A nanobody against an archaeal HTH OST-type domain

Our target was an HTH OST-type domain-containing protein from a Candidatus Bathyarchaeota archaeon, with this sequence: MIGAYAIQAALADGATSTFLSYQRAVQPALPSAPSFEELQRATFRDMVKEAYKALKAEGVKDRQMCDGQIFMWLHDAYGFKASRADFKRMLIRAAEEDPEIQVSRDRSGILYVKVRSR

The starting binder was this nanobody: QVQLQESGGGLVQPGGSLRLSCAASGRTLSSNPMSWFRQAPGKEREFVAVAFSGGGSTFYADSVQGRFTVSRDDAKNTVYLQMNSLKPEDTAVYYCAIIRGIRGGRPSRYWGQGTQVTVSA

Predicted starting complex, target first:
Amino acid sequence: MIGAYAIQAALADGATSTFLSYQRAVQPALPSAPSFEELQRATFRDMVKEAYKALKAEGVKDRQMCDGQIFMWLHDAYGFKASRADFKRMLIRAAEEDPEIQVSRDRSGILYVKVRSR
Amino acid sequence: QVQLQESGGGLVQPGGSLRLSCAASGRTLSSNPMSWFRQAPGKEREFVAVAFSGGGSTFYADSVQGRFTVSRDDAKNTVYLQMNSLKPEDTAVYYCAIIRGIRGGRPSRYWGQGTQVTVSA
Repeated sequence: MIGAYAIQAALADGATSTFLSYQRAVQPALPSAPSFEELQRATFRDMVKEAYKALKAEGVKDRQMCDGQIFMWLHDAYGFKASRADFKRMLIRAAEEDPEIQVSRDRSGILYVKVRSR
Repeated sequence: QVQLQESGGGLVQPGGSLRLSCAASGRTLSSNPMSWFRQAPGKEREFVAVAFSGGGSTFYADSVQGRFTVSRDDAKNTVYLQMNSLKPEDTAVYYCAIIRGIRGGRPSRYWGQGTQVTVSA
């Protein structure tokens, strides 16, 4: 699996330079294998689920599962870096791709995350 | 109540390779991410790599991308770190870890005792 560096680079350094390094690392996938971009998005979905699971296990409530809380957990856990805007876009996309991930937005524009089993 | 034991460290020349292992005991780890951290003398412990459960997703620090590969064998409750193209800057004590929960708003971890990796020019 290639994914972690390219996702981290895309999330941490902004789009232009990081994207070019990322594009150069990608190899054509076999027809039945996921693309490098799909692997990157799968890694992010795993990260969100693990953050949510850890926070829930320690008593954090759904009303506290905001984008900032998830981001800070990922930053503290793995050194994850992204702009707030990029992170929000990634959360929205993760929810579109994975029915276990639900994202809602409040009137202030804050995103809230819920992860369901099944 | 998890015990983590690293092994496989040693002395290696720049450009060389090492493979670290971390065996876990005390509970099944198949549902938990398994991570590697390192601490060089005089520095804070820093994240190296994580293997997520349930799918083989991995994530790496920028400094090791392309050179290190993390993998796991859940049947043996063991995580591995294949380290290639080693540089003197990789010299550190390497720790494996799993997340226990949150303490003071930060992830808390069970830690292993560490294994020394020395890359000497």

The site was mostly helical. On the target, Met47, Trp73, Ala77 and Tyr78 offered nonpolar surface, alongside the polar Thr43, the acidic Asp46, Glu50, Glu58 and Asp76, and the basic Lys53. The binder's CDR1 met Glu50 and Lys53, its CDR2 covered Thr43, Asp46, Met47 and Tyr78, and its CDR3 reached Glu58, Trp73, Asp76 and Ala77. Residues are numbered sequentially along each chain, not by an antibody scheme.

Nobody measured binding here; every structure and outcome came from computation. Each round altered the running best, initially the starting nanobody, and was compared with it.

We began with Ser57→Asn in CDR2. In this variant, predicted recognition of the target was poorer than in the running best. The serine had rested against the target's Thr43 and hydrogen-bonded to Asp46, whereas the variant could not be placed reliably. Asparagine can also donate hydrogen bonds, but its longer side chain may have suited the spacing less well. Ser57 stayed.

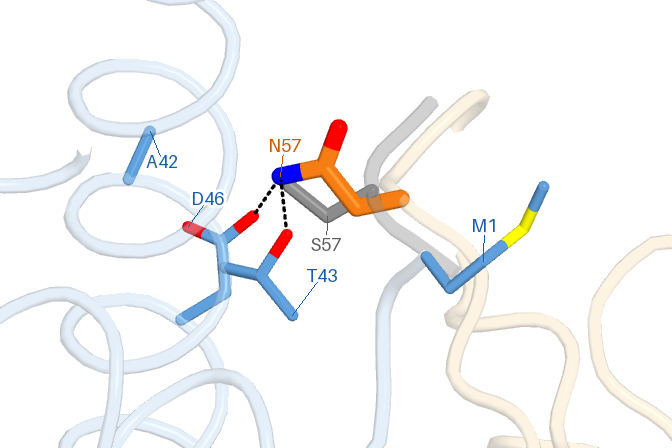
Ser57→Asn near the target's Thr43 and Asp46, with the old side chain gray, the new one orange and target residues blue. Only one of the repeated predictions is pictured each time, with dashes for its possible hydrogen bonds; the discussion ignores those that don't recur across predictions.

Round two tried Val50→Trp, also in CDR2. With this replacement, binding was predicted to weaken sharply. The valine had leaned on the target's Tyr78, as had the binder's Phe47, Phe52 and Phe59. No dependable complex emerged with tryptophan, probably because that crowded neighborhood had no room for its double ring. We kept the valine.

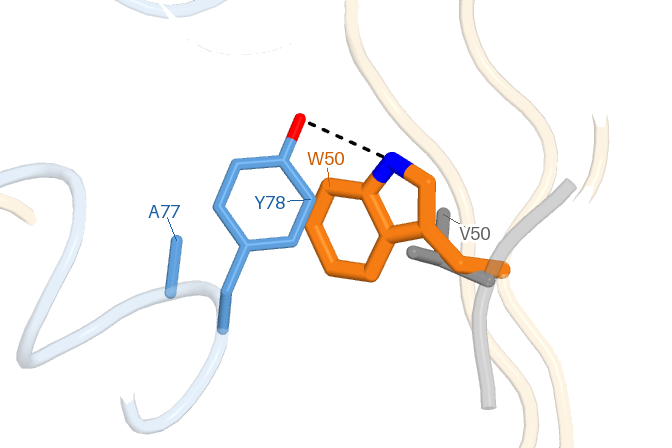
Val50→Trp beside the target's Ala77 and Tyr78.

For Leu29→Ile in CDR1, we expected stronger binding than the running best's. Neither residue touched the target consistently, so direct contacts did not explain the gain. The binder did shift its pose, and moving the side chain's branch closer to the backbone may have changed how the loop sat. This variant became the running best.

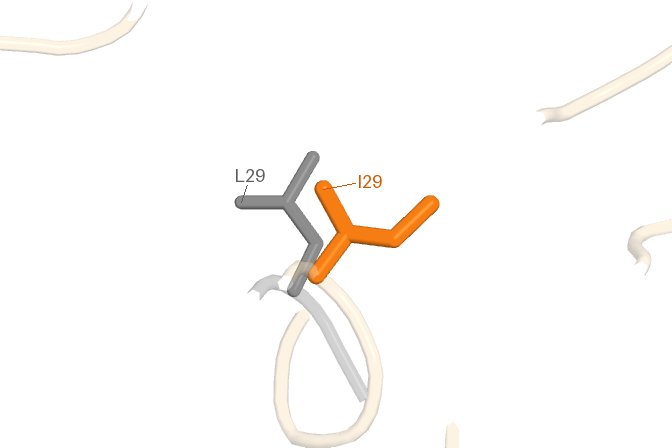
Leu29→Ile, with no target residue close enough to draw.

Round four set Gly101→Arg in CDR3 against the running best, and the predicted advantage went to the running best by a wide margin. The glycine had only grazed the target's Glu58. An arginine beside a glutamate might suggest a salt bridge, yet the variant found no convincing position on the target. Perhaps such a long, charged side chain was hard to accommodate here. The replacement was dropped.

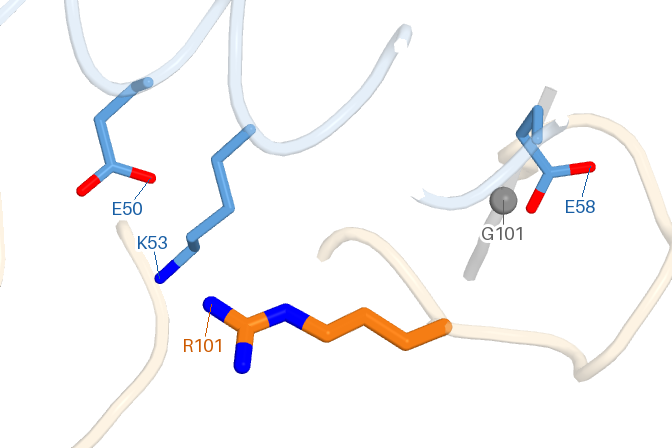
Gly101→Arg overlaid on the earlier pose, near the target's Glu50, Lys53 and Glu58.

The binder carrying Ile102→Met/Pro107→Ala, both in CDR3, underperformed the running best in modelled binding. Ile102 had lain against the target's Ala54, Leu55, Glu58 and Trp73, and Pro107 against Trp73, Asp76 and Ala77. The variant's placement was uncertain. Both replacements traded a constrained residue for a more flexible one, which may have loosened the loop, but their effects could not be separated. Neither was kept.

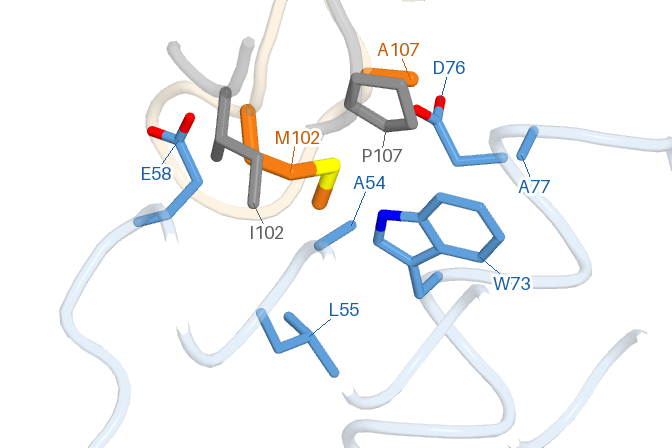
Ile102→Met/Pro107→Ala by the target's Ala54, Leu55, Glu58, Trp73, Asp76 and Ala77.

Round six made another pair of CDR3 replacements, Ile102→Val/Arg109→Gly. Predicted recognition was greatly improved over the running best. The pose shifted, and Val102 left Ala54 and Leu55 to settle against the target's Trp73, Asp76 and Ala77, while its backbone hydrogen-bonded to Glu58. Gly109 made no lasting contact, where the arginine had touched Ala77 and hydrogen-bonded to its backbone.

The binder's Arg106 also lost a salt bridge to Asp76, and Pro107 came away from Trp73 and Asp76. In effect, valine took over the proline's patch. A better-seated loop apparently outweighed the lost contacts, although neither replacement could take the credit alone. Both were carried forward.

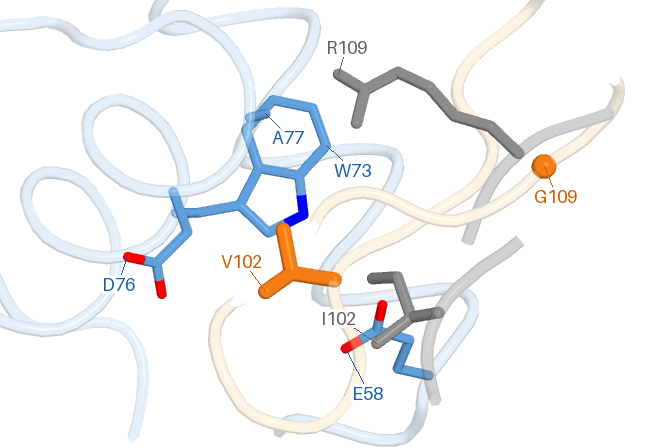
Ile102→Val/Arg109→Gly with the target's Glu58, Trp73, Asp76 and Ala77.

When Pro33→Ala was introduced into CDR1, binding was predicted to improve. Alanine sat against the target's Glu50 just as proline had, and the differences appeared elsewhere. The binder's Ser31 gained a backbone hydrogen bond with Lys53, and Ser57 gained a hydrogen bond to Thr43 and a backbone one with Asp46. Removing the rigid ring may have let CDR1 and CDR2 settle more comfortably. This became the running best.

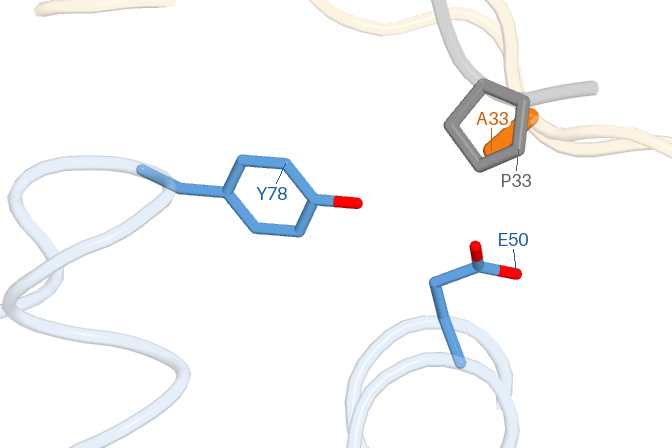
Pro33→Ala near the target's Glu50 and Tyr78.

For Phe52→Arg in CDR2, we expected binding far weaker than the running best's. The phenylalanine had spanned the target's Asp46, Met47, Glu50 and Tyr78, and with arginine there was no trustworthy pose. Two of those neighbors were acidic, but a positive charge seemed a poor substitute for a broad ring covering the methionine and tyrosine. Phe52 remained.

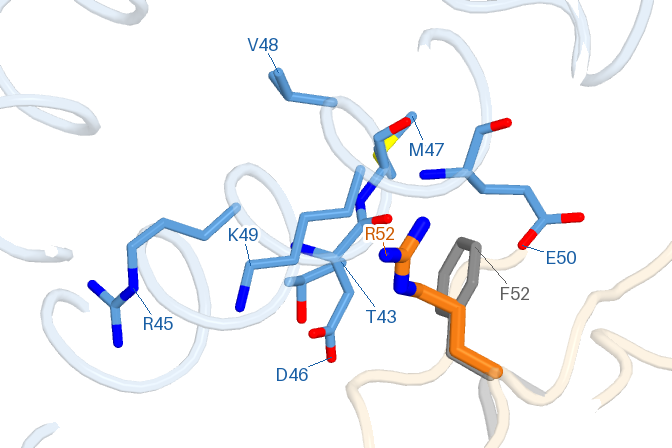
Phe52→Arg overlaid on the earlier pose, near the target's Asp46, Met47 and Glu50.

Round nine compared Ala33→Pro/Val102→Pro with the running best, which held a large predicted advantage. Pro33 still touched the target's Glu50, and Pro102 still met Trp73, Asp76 and Ala77. However, the backbone hydrogen bond to Glu58 disappeared, consistent with proline having no amide hydrogen to donate, and the binder's Ile99 lost its packing against Trp73. Since the pair also undid the helpful replacement at position 33, Pro102 could not take all the blame. We discarded both.

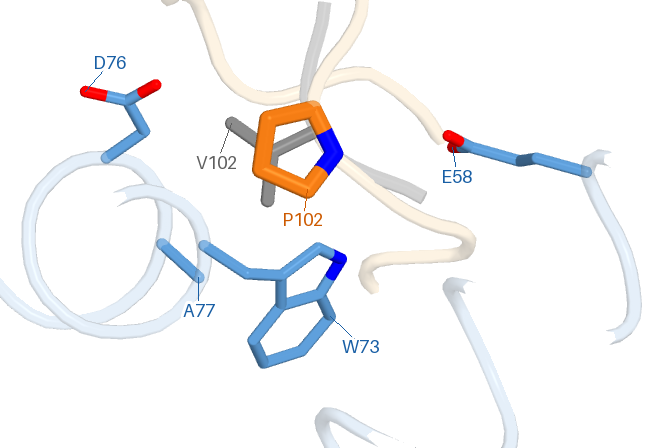
Val102→Pro beside the target's Glu58, Trp73, Asp76 and Ala77.

Next came Ile99→Met/Gly101→Arg in CDR3, and this binder fell far short of the running best in modelled binding. The pose moved. Ile99 had pressed against the target's Trp73, which methionine only brushed. Gly101 had been in slight contact with Glu58 and Trp73, and arginine merely skimmed Glu58, with no salt bridge. Arginine had already fared badly alone in an earlier background, so this round could not establish methionine's share. Both were set aside.

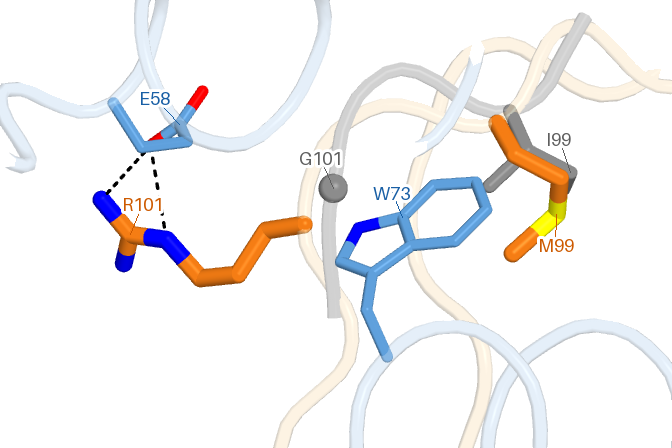
Ile99→Met/Gly101→Arg near the target's Glu58 and Trp73.

In the Ala33→Asn/Val102→Lys variant, predicted recognition was much poorer than in the running best. Alanine had fitted against the target's Glu50, and valine against Trp73, Asp76 and Ala77, but no reliable arrangement was found for the variant. Both positions exchanged a compact nonpolar group for a larger polar one. Either could have spoiled the fit, despite the acidic residues nearby, and neither went forward.

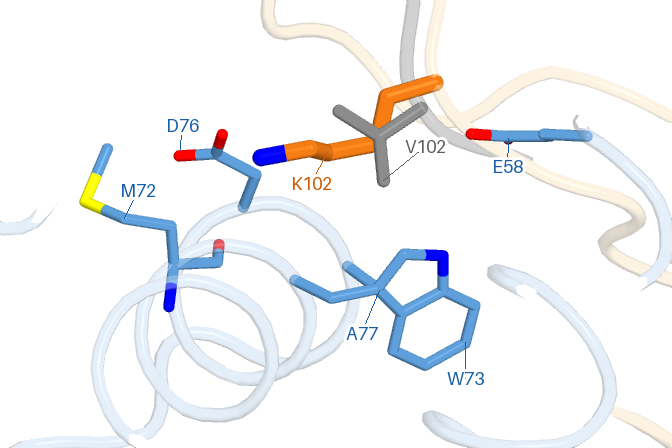
Val102→Lys overlaid on the earlier pose, near the target's Glu58, Trp73, Asp76 and Ala77.

With Phe52→Leu/Gly105→Leu introduced into CDR2 and CDR3, binding was predicted to weaken greatly. Leu52 kept the target's Asp46 and Glu50 but no longer reached Met47 or Tyr78. Leu105 made no persistent contact, where glycine had grazed Asp76. The pose shifted, Ser57 lost hydrogen bonds with Thr43 and Asp46, and Ile99 lost its hold on Trp73. This fitted the idea that position 52 needed an aromatic ring, though Leu105 may have contributed. The running best stood.

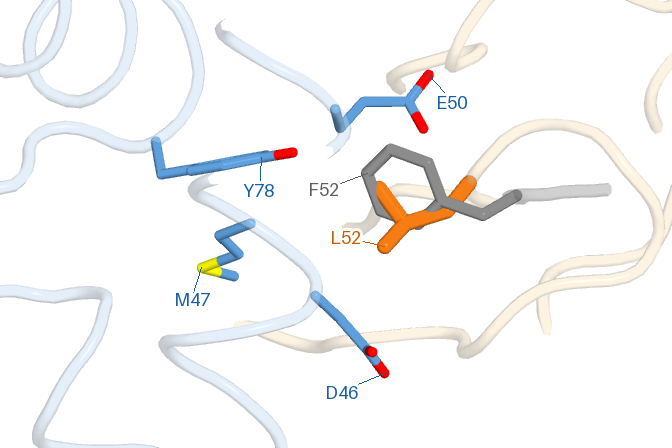
Phe52→Leu among the target's Asp46, Met47, Glu50 and Tyr78.

For Gly56→Pro in CDR2, we expected binding about on par with the running best's. Glycine's faint contact with the target's Asp46 vanished. The neighboring Ser57 gained packing against Asp46 but gave up its hydrogen bond to Thr43 and its backbone one with Asp46, while the binder's Phe59 left Thr43. Those particular bonds therefore seemed dispensable, perhaps because water can satisfy polar groups at an interface's edge. With no gain, we kept glycine.

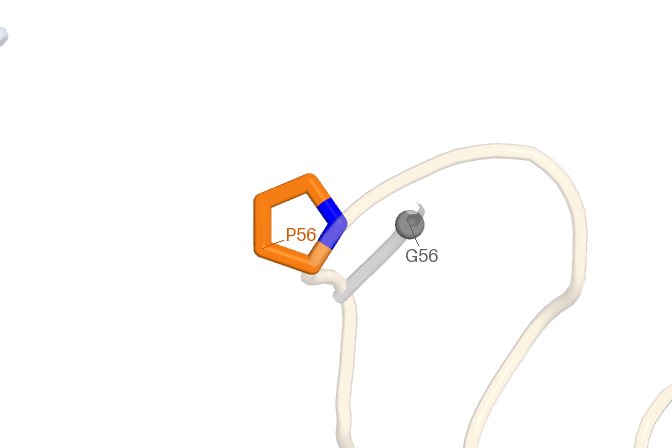
Gly56→Pro, with no target residue within drawing range.

Round fourteen put Ser35→Ile in CDR1 against the running best, and the prediction strongly favored the running best. The serine had been just within reach of the target's Tyr78, and the variant could not be positioned with any certainty. As at position 50, added bulk near this tyrosine probably crowded the site, though losing the hydroxyl could also have mattered. Serine stayed.

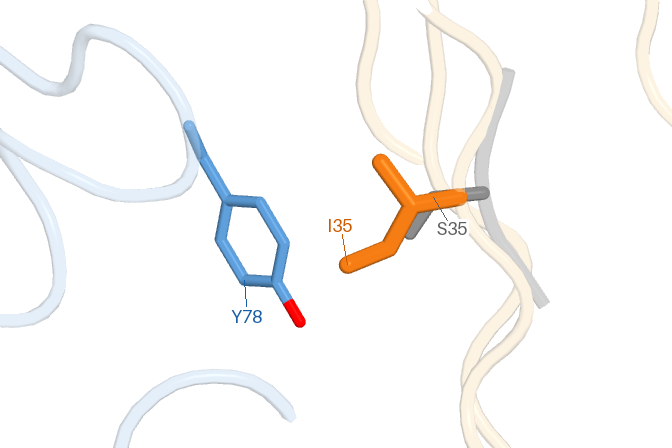
Ser35→Ile overlaid on the earlier pose, beside the target's Tyr78.

The binder carrying Ile99→Met alone greatly underperformed the running best in modelled binding. This time methionine did lie against the target's Trp73, but the pose shifted and the binder's Val102 lost its backbone hydrogen bond to Glu58. So this replacement was costly even without Arg101. The stiffer, branched isoleucine may have braced CDR3 in a way methionine could not, and we retained it.

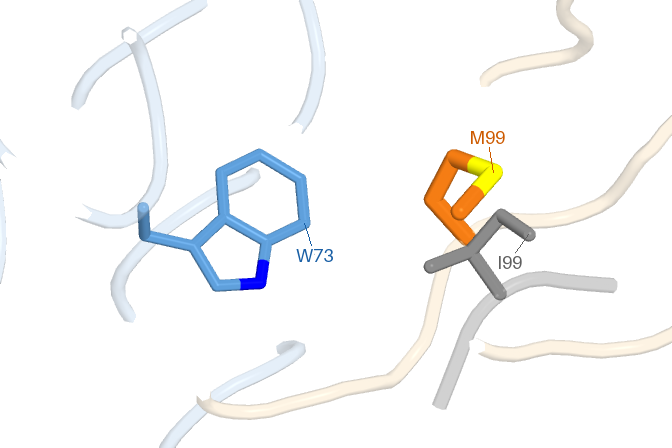
Ile99→Met next to the target's Trp73.

In the Phe59→Met variant, predicted recognition was far poorer than in the running best. This CDR2 phenylalanine had covered the target's Thr43, Met47 and Tyr78. Methionine kept the latter two but lost Thr43, and the binder moved. Being hydrophobic was apparently not enough, and the ring's flat, rigid shape probably mattered too. Phe59 was kept.

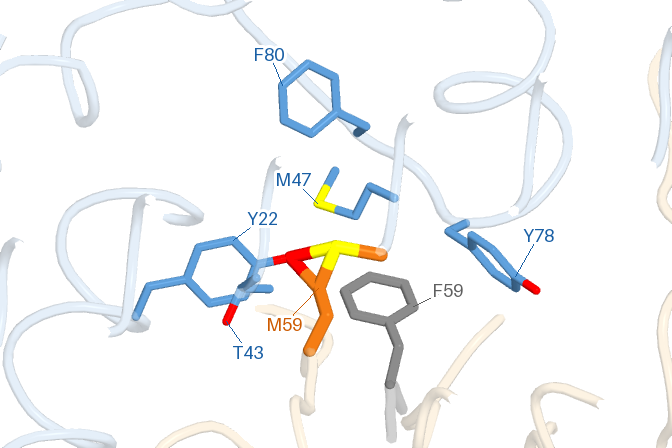
Phe59→Met near the target's Thr43, Met47 and Tyr78.

When Ser31→Thr was introduced into CDR1, binding was predicted to stay about the same. The serine's backbone had hydrogen-bonded to the target's Lys53, which threonine only lightly touched. Here was another peripheral hydrogen bond that could go at little apparent cost. The running best did not change.

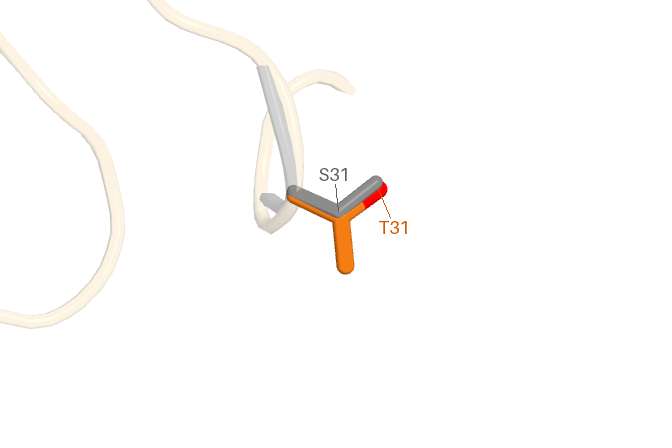
Ser31→Thr, with no target residue near enough to show.

For Ile29→Ala/Val102→Phe, we expected binding much weaker than the running best's. Position 29 still had no regular target contact, and Phe102 kept valine's contacts with the target's Glu58, Trp73, Asp76 and Ala77. Elsewhere, the binder's Ser31 lost its hydrogen bond with Lys53, and Ser57 lost bonds with Thr43 and Asp46. Similar losses had been tolerated separately, so they offered an incomplete explanation. Alanine may have left CDR1 poorly supported, or phenylalanine may have been too bulky. We kept neither.

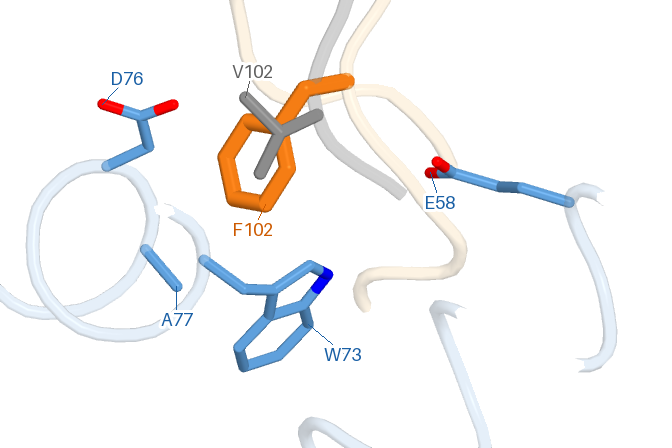
Val102→Phe by the target's Glu58, Trp73, Asp76 and Ala77.

Gly101→Asn versus the running best was roughly a tie in predicted binding. Glycine had brushed the target's Glu58 and Trp73, while asparagine made fuller contact with Glu58 alone. The position could thus accept a side chain, suggesting that arginine's trouble lay in its length or charge. The extra packing brought no clear benefit, and glycine stayed.

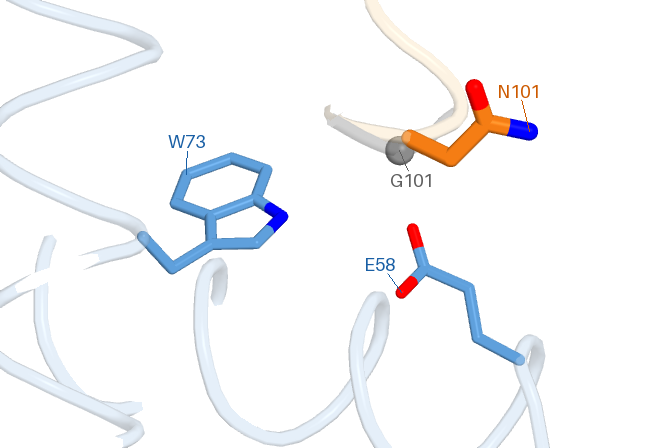
Gly101→Asn near the target's Glu58 and Trp73.

The best design overall was therefore the one from round seven, carrying Leu29→Ile/Pro33→Ala/Ile102→Val/Arg109→Gly. It had a confidently modelled interface and was predicted to bind far better than the starting nanobody. Its sequence was: QVQLQESGGGLVQPGGSLRLSCAASGRTISSNAMSWFRQAPGKEREFVAVAFSGGGSTFYADSVQGRFTVSRDDAKNTVYLQMNSLKPEDTAVYYCAIIRGVRGGRPSGYWGQGTQVTVSA

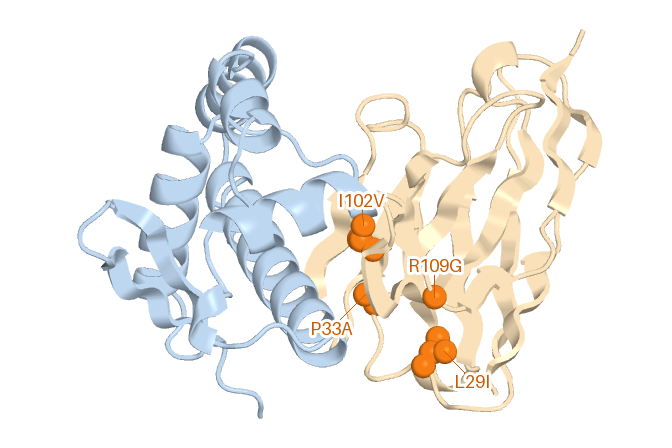
The whole final complex, with the target pale blue, the binder pale orange and the side chains that differ from the start as orange spheres.

So what did this target want? The predictions favored a closely fitted nonpolar surface over two patches. Around the target's Met47 and Tyr78, that meant aromatic rings at binder positions 52 and 59, with the framework's Phe47 alongside and the small Val50 and Ser35 leaving room. At the target's Trp73, Asp76 and Ala77, it meant compact, branched side chains, Ile99 and Val102, with the backbone at 102 free to hydrogen-bond to Glu58. Valine's advantage was seen only together with Gly109.

In support, the predictions favored isoleucine at binder position 29, alanine at 33 against the target's Glu50, and serine at 57 beside Thr43 and Asp46. They tolerated threonine at 31, proline at 56 and asparagine at 101. They disfavored extra bulk near Tyr78, flexible methionine at 59 or 99, and arginine at 52 or 101, however inviting the target's nearby acidic residues looked.